# Designing a minibinder for an Aha1-like domain

The target was the Activator of Hsp90 ATPase homologue 1/2-like C-terminal domain-containing protein from Halobacteria.

Target sequence: MTENTADEAEIETSERQMTIRRTFDAPRDRVFDAWTNPDQVDSWWGPNGFTTKTDEMDVQSGGVWEFEMIGPKGEEFSNRITYDEVERPERLAYTQGSPDDPEQFEVTVTFEKEATDETVLTMEMRFPSARDLEEAMEFGADGGAKQTLEKLADYLRGDGANGGRK

Starting binder sequence: MSEEERRRRLEIFRRIKKIALKKLREAQEKFERNLGFLSEEKRERLRRNLSALARLLEEPPEGDVGLAAAILYMMLSAAKAVRGPND

Predicted complex (target, then binder):
């Protein structure tokens, strides 16, 4: 049994892939819903200081999630995610992009039931090349991914749509 | 969080911001160099995006690693979007 590190994100890298894993104190269906329900994902997605506003979210193979990330002074950055595979409640595969750069990197998220109220999430981000991964890591992509999952943990603890049971 | 850990994070944030400013200047130069290869719609969108990134870098929240990483990620995306055939 790991001690305090079980609730912290762990990161590994390979040639062109960054993998981040974290355990959440929530049922798998709740964690999956947090990633796929527009009212929920808008509450936690993105770095601190940004607001996420979903324009369209169609969570199925071939569907898209179009959203705006709005900065502290109203700066808007359009994003588009294209879902490649959706296997509720255990797996999402999608391509992260924007209108002008639609294929930035691929993501696979797996949700493993560890116990009734415990989910291990593994997020694999695969970049087009080792060079692209290196640039992302140079700019702190690992820290950004850790923060994003910390925000998800806070959302799940803070009585989001389904989190108040504790 | 200890004061020592907070100071360490602040140093990381400052370094990331310095890198972001350099990449922003490079992206702006590539944008100007490649105007002729971009549609008018894409020019307008990219000009707005680069201006927005510049404003974010003027006053990013101090010590927020996730914000700095997101800004750098968006700048990497913007830099790719402004590339021309020879970039």
């Amino acid at each position: 049994m790991t001690e305090n590190t079980a609730d912290e994100a762990e990161i590994e890298t390979s040639e062109r892939q960054m993998t981040i894993r974290r355990t959440f104190d929530a049922p798998r269906d709740r964690v999956f819903d947090a990633w796929t329900n527009p009212d929920q994902v808008d509450s936690w997605w993105g770095p601190n200081g940004f607001t996420t506003k979903t324009d369209e979210m169609d969570v199925q193979s071939g569907g898209v999630w179009e959203f705006e990330m709005i900065g502290p002074k109203g700066e808007e950055f359009s994003n588009r995610i294209t879902y490649d595979e959706v296997e509720r409640p255990e797996r999402l595969a999608y391509t992260q992009g924007s209108p002008d750069d639609p294929e930035q990197f691929e993501v696979t998220v797996t949700f493993e039931k560890e116990a009734t109220d415990e989910t291990v999430l593994t997020m694999e981000m695969r970049f087009p090349s080792a060079r692209d991964l290196e640039e992302a890591m140079e700019f702190g992509a690992d820290g950004g991914a850790k923060q994003t999952l910390e925000k998800l943990a806070d959302y799940l603890r803070g009585d989001g749509a389904n989190g108040g049971r504790k | 969080m200890s004061e020592e850990e907070r100071r360490r994070r602040l140093e990381i944030f400052r370094r990331i911001k310095k890198i972001a400013l350099k990449k922003l200047r490079e992206a702006q130069e590539k944008f100007e160099r490649n105007l002729g290869f971009l549609s008018e719609e894409k020019r307008e969108r990219l000009r707005r995006n680069l201006s927005a990134l510049a404003r974010l870098l003027e006053e990013p929240p101090e010590g927020d690693v996730g914000l700095a990483a997101a800004i750098l990620y968006m700048m990497l995306s913007a830099a790719k979007a402004v590339r021309g055939p020879n970039d």

All structures and binding effects described here came from computation, not experiment.

## 1. Y73D

Changing Y73 to aspartate in the binder's third helix was predicted to weaken binding. The tyrosine had hydrogen-bonded to target Q104 and rested against Q104 and F105, whereas the mutant could not be placed reliably. A short carboxylate is probably a poor substitute for a ring on this acidic target.

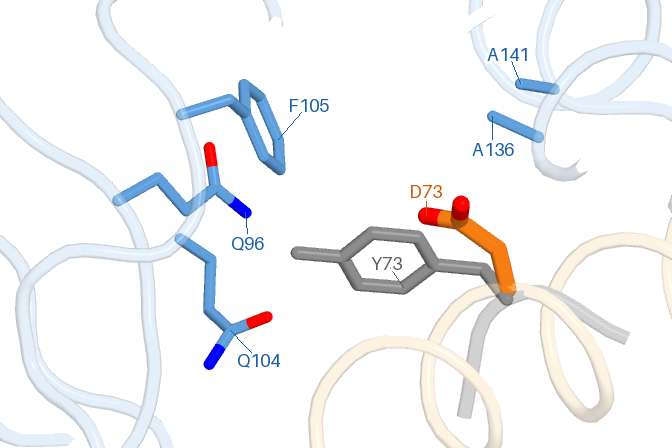
Y73D near target Q104 and F105, with the old side chain in gray, the new one in orange and target residues in blue. These views use one predicted model apiece and draw its polar contacts as dashes; only those that persist from model to model count as bonds in the text.

## 2. Y73H

Y73H scored level with the parent sequence and was not kept. Histidine only grazed target F105 and lacked the bond to Q104. Its tolerance suggests that a largely neutral ring mattered more than that bond.

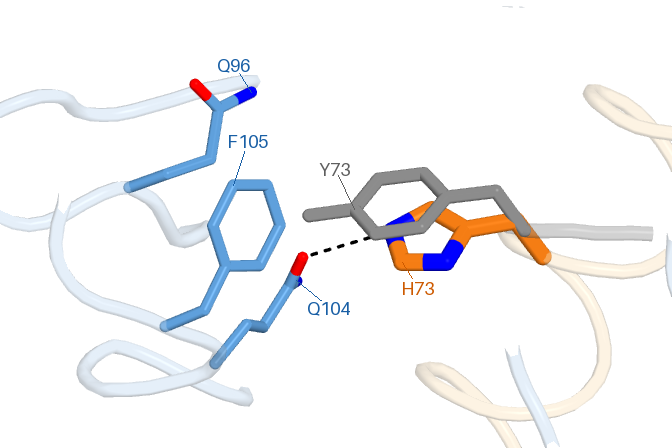
Y73H beside target Q96, Q104 and F105.

## 3. Y73R, L76I and K80S

Together, Y73R, L76I and K80S underperformed in silico. No dependable binding mode emerged for these third-helix changes. They removed the ring at 73, reshaped a leucine that had skimmed target E135 and F139, and deleted a lysine that lay against target D101 and paired with D132. Losing the ring or the salt bridge could have hurt, but neither was isolated here.

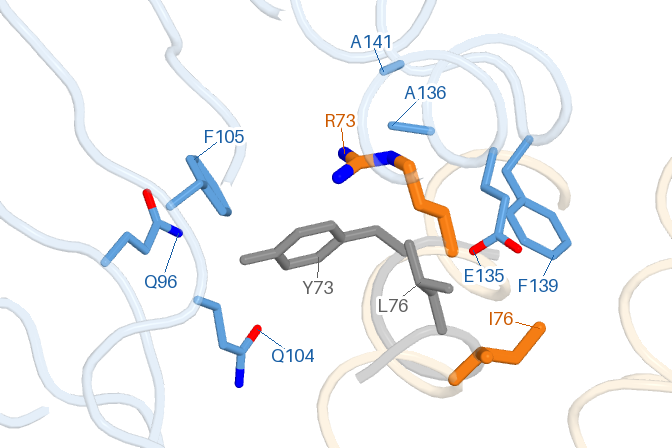
Y73R and L76I among target Q104, F105, E135 and F139.

## 4. D64T

The predicted effect of D64T was negative. From the loop before helix 3, the aspartate had hydrogen-bonded to target Q147. Threonine may have been unable to replace that link, though the mutant's placement was too uncertain to tell.

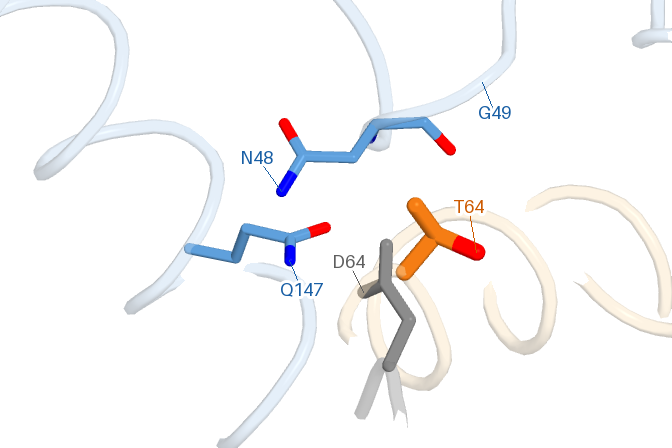
D64T near target N48, G49 and Q147, with the mutant laid onto the parent's pose.

## 5. L76V

L76V left predicted binding essentially unchanged. The shorter valine gave up leucine's faint contacts with target E135 and F139. Elsewhere, binder R55 bonded to the backbone of target K73, and binder L56 reached target P72. Position 76 appeared to contribute little, and the parent sequence stayed.

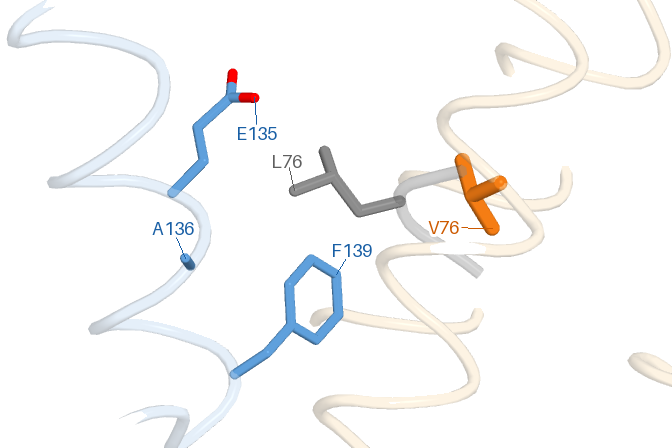
L76V facing target E135, A136 and F139.

## 6. E59L

With E59L, the modelled interface neither improved nor deteriorated, so glutamate remained. This loop residue had leaned against target K73 and formed a salt bridge with it. Leucine retained only the packing, which suggests that the charge pair was dispensable, as exposed ones often are.

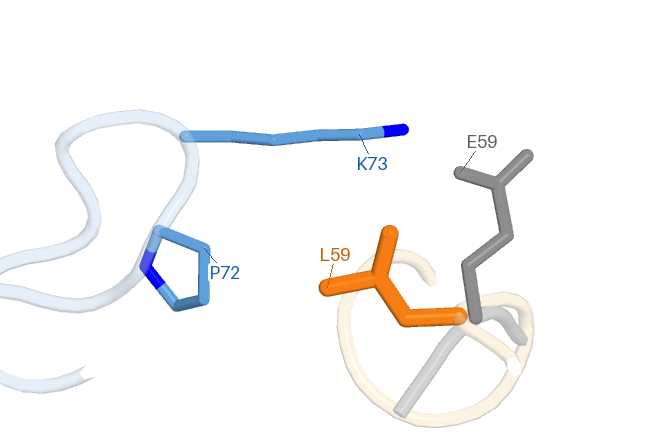
E59L next to target P72 and K73.

## 7. N49D

N49D, in helix 2, scored about the same as the parent sequence and was set aside. Asparagine had brushed target E76, F77 and D100, while aspartate put a negative charge near the acidic D100. The binder shifted, its M74 leaving target F50 and its S77 losing a hydrogen bond to target Q104, at no clear net cost.

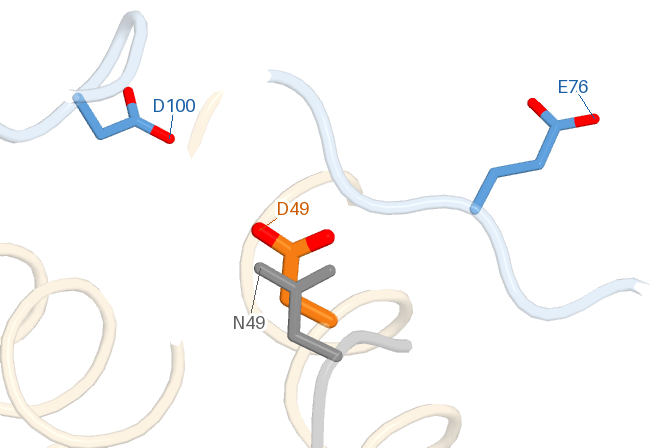
N49D with target E76 and D100.

## 8. A27I, N49E and K80R

The combination of A27I, N49E and K80R was predicted to strengthen binding and became the parent sequence. Binder E49 lay against target F77 and hydrogen-bonded to the S78 backbone, although it too was near D100. Its extra methylene plausibly gave it reach that asparagine and aspartate lacked.

Binder R80 formed a salt bridge with target D101, where lysine had paired with D132, and also contacted Q104. Position 27, in helix 1, made no lasting target contact before or after. The gain could not be assigned to any one change.

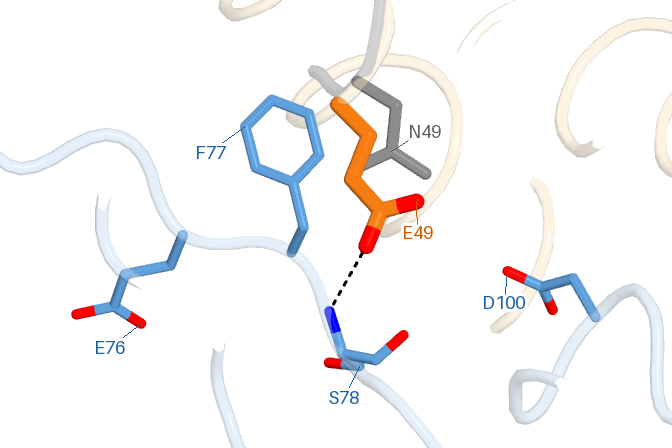
N49E alongside target E76, F77, S78 and D100.

## 9. D64T

On the new parent sequence, D64T again underperformed in silico. Here aspartate only skimmed target N48 and Q147, and threonine held neither. Binder A20, L72 and S77 gained contacts with target F139, A136 and S98, respectively, while binder L76 left F139. These contacts did not readily explain the decline; aspartate may also have helped shape the loop.

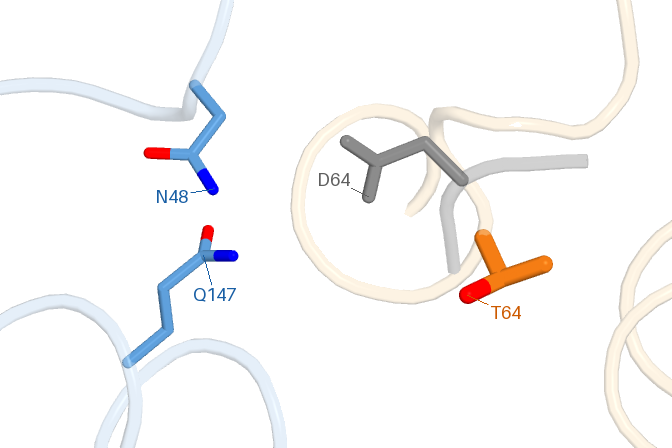
D64T beside target N48 and Q147.

## 10. L76F

L76F had a neutral predicted effect and was not retained. Leucine had been resting on target F139, but phenylalanine only brushed Q104 and D132. Binder M75 gained contact with F139 and binder R80 bonded to the target's E103 backbone, while binder Y73 lost its bond to target Q104. Such exchanges may have cancelled out.

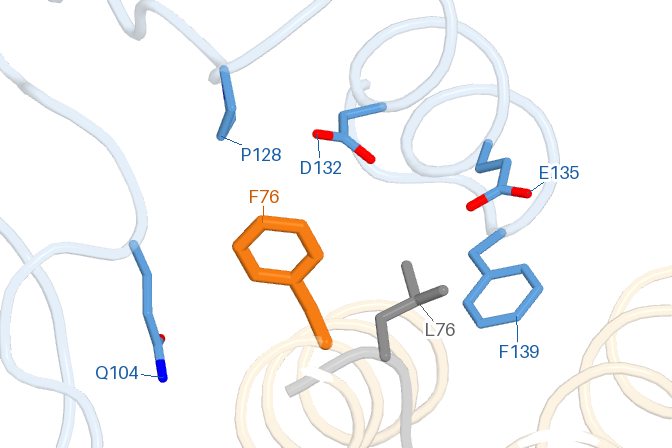
L76F among target Q104, D132, E135 and F139.

## 11. A52G

The modelled interface improved with A52G, which was carried forward. In helix 2, alanine had pressed against target E75 and F77, and glycine made only slight contact with them. Removing the methyl group may have eased a tight fit, but the contacts alone did not account for the gain.

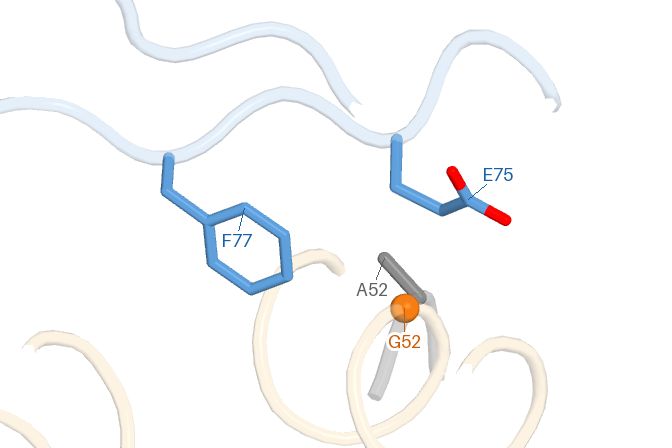
A52G opposite target E75 and F77.

## 12. L72H

L72H outperformed the parent sequence in silico and replaced it. From helix 3, leucine had contacted target F139. Histidine kept that contact, added A136 and E135, and hydrogen-bonded to E135. A polar ring seemed well suited to a patch where an aromatic and an acidic residue meet.

Elsewhere, binder I16 reached target F139, binder A69 formed a main-chain hydrogen bond with it, and binder Y73 bonded to target N79.

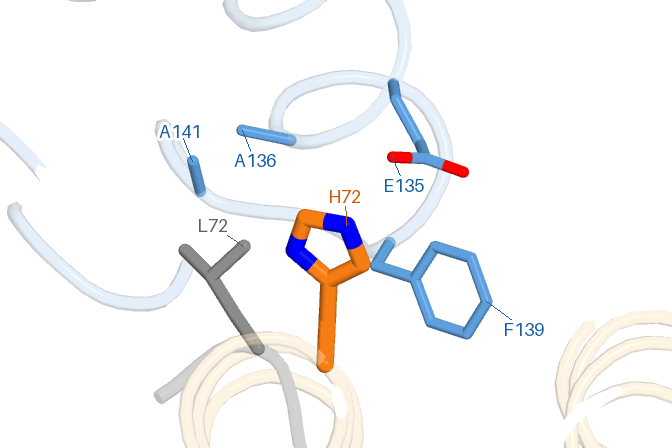
L72H with target E135, A136, F139 and A141.

## 13. E59P, V65G and M75I

The mutant carrying E59P, V65G and M75I scored far below the parent sequence. Proline abolished the loop's salt bridge to target K73. In helix 3, valine had sat against target G143, while glycine merely skimmed F139, G140, G143 and G144; isoleucine preserved methionine's contact with F139. Binder H72 and Y73 lost their hydrogen bonds to target E135 and Q104.

Because E59L had been tolerated, the missing salt bridge was an unlikely sole cause. Poorer packing against the target's glycines or a disturbed binder backbone were plausible, but the changes were not separated.

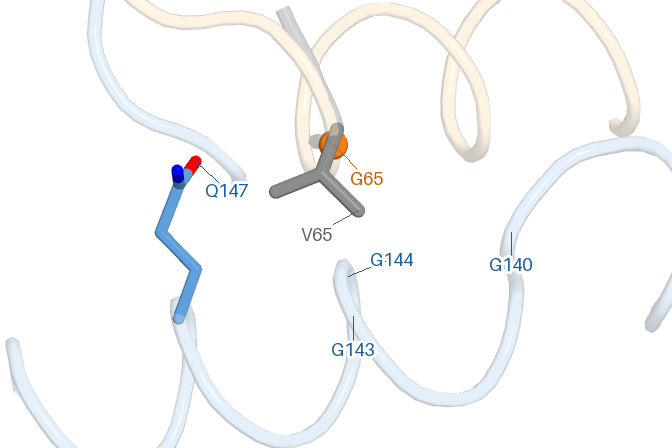
V65G facing target G140, G143, G144 and Q147.

## 14. E49Y, R55E and P61M

E49Y, R55E and P61M were jointly predicted to weaken binding. Tyrosine stayed against target F77 but lost glutamate's bond to the S78 backbone. At 55, in helix 2, arginine had contacted target K73 and E75 and bonded to the K73 backbone; glutamate instead set one acid against another at E75. In the loop, methionine lost proline's contact with target P72. Any of these could have contributed.

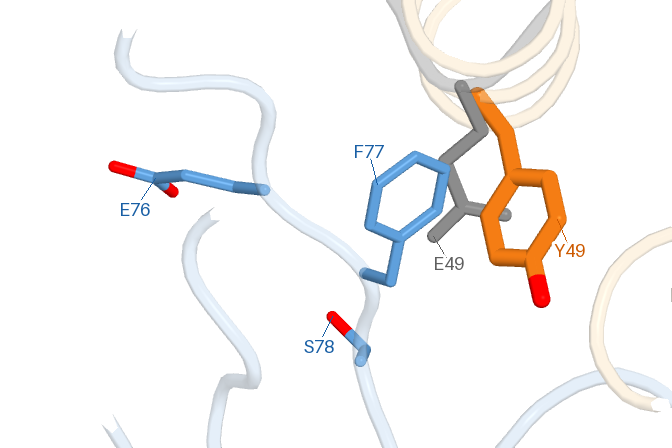
E49Y near target E76, F77 and S78.

## 15. E59D

Predicted binding held steady with E59D, and the parent sequence was retained. The shorter acid preserved the salt bridge to target K73, although binder R55 slipped away from target E75. As with leucine, position 59 appeared permissive.

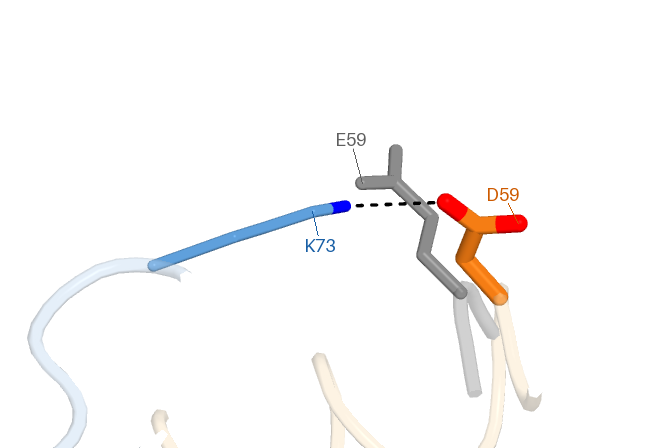
E59D beside target K73.

## 16. A81G

The predicted effect of A81G was positive, and the change was kept. Late in helix 3, alanine had abutted target D100, which glycine only grazed. Binder K23 left target F139, and binder H72 and Y73 lost their bonds to target E135 and N79, so the contacts offered no explanation. Glycine may have relieved crowding, and the H72 hydrogen bond was apparently not essential.

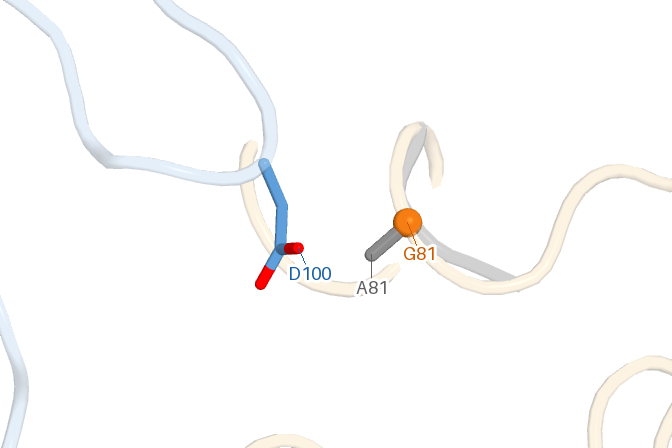
A81G next to target D100.

## 17. S77P

The modelled interface deteriorated sharply with S77P. Serine had hydrogen-bonded to target S98, whereas proline simply lay against S98 and Q104, and binder Y73 lost its backbone bond to Q104. Proline has neither a hydroxyl nor a backbone NH, so it probably both removed a polar anchor and distorted helix 3.

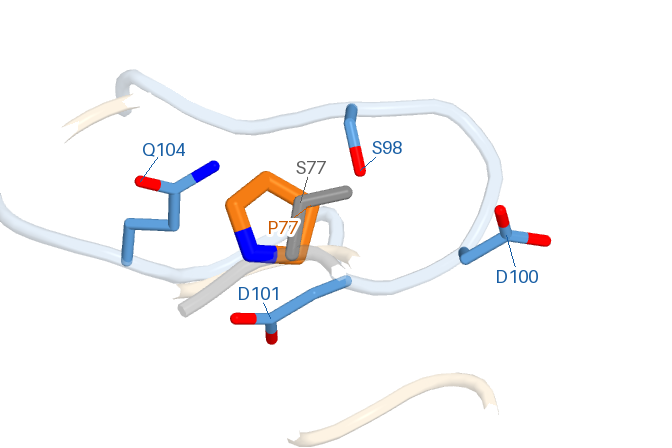
S77P among target S98, D100, D101 and Q104.

## The final design

The best design was mutant 16, carrying A27I, N49E, A52G, L72H, K80R and A81G. It scored far above the starting binder in silico, with a confidently predicted interface.

Final sequence: MSEEERRRRLEIFRRIKKIALKKLREIQEKFERNLGFLSEEKRERLRRELSGLARLLEEPPEGDVGLAAAIHYMMLSAARGVRGPND

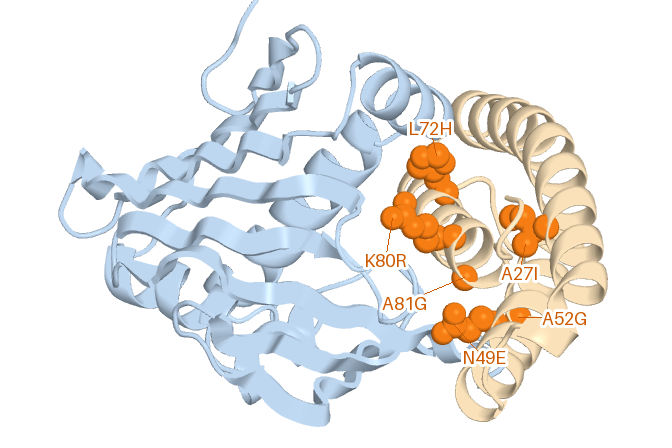
The final complex, with the target in pale blue, the binder in pale orange and changed side chains as orange spheres.

## What this target wants

The predictions favored nonpolar cover for the target's aromatic residues. Binder I16, I19, A20, H72 and M75 surrounded target F139, with histidine preferred to leucine at the polar edge. Binder L53, L56, L67 and M74 covered target F50 and F77, while binder V65 lay against target G140 and G143. Binder position 73, beside target F105, favored a ring, either tyrosine or histidine.

Polar contacts in the preferred model joined binder E49, D64 and S77 to the target's S78 backbone, Q147 and S98, respectively. Binder R45 and R80 faced the acidic target loop containing D100 and D101. Glycine was favored at binder positions 52 and 81, while 59 and 76 tolerated substitutions without gain.

The predictions argued against aspartate at binder position 73, threonine at 64 and proline at 77. Arginine at 73, glycine at 65 and an acid at 55 also deserved caution, although each was tested only alongside other changes.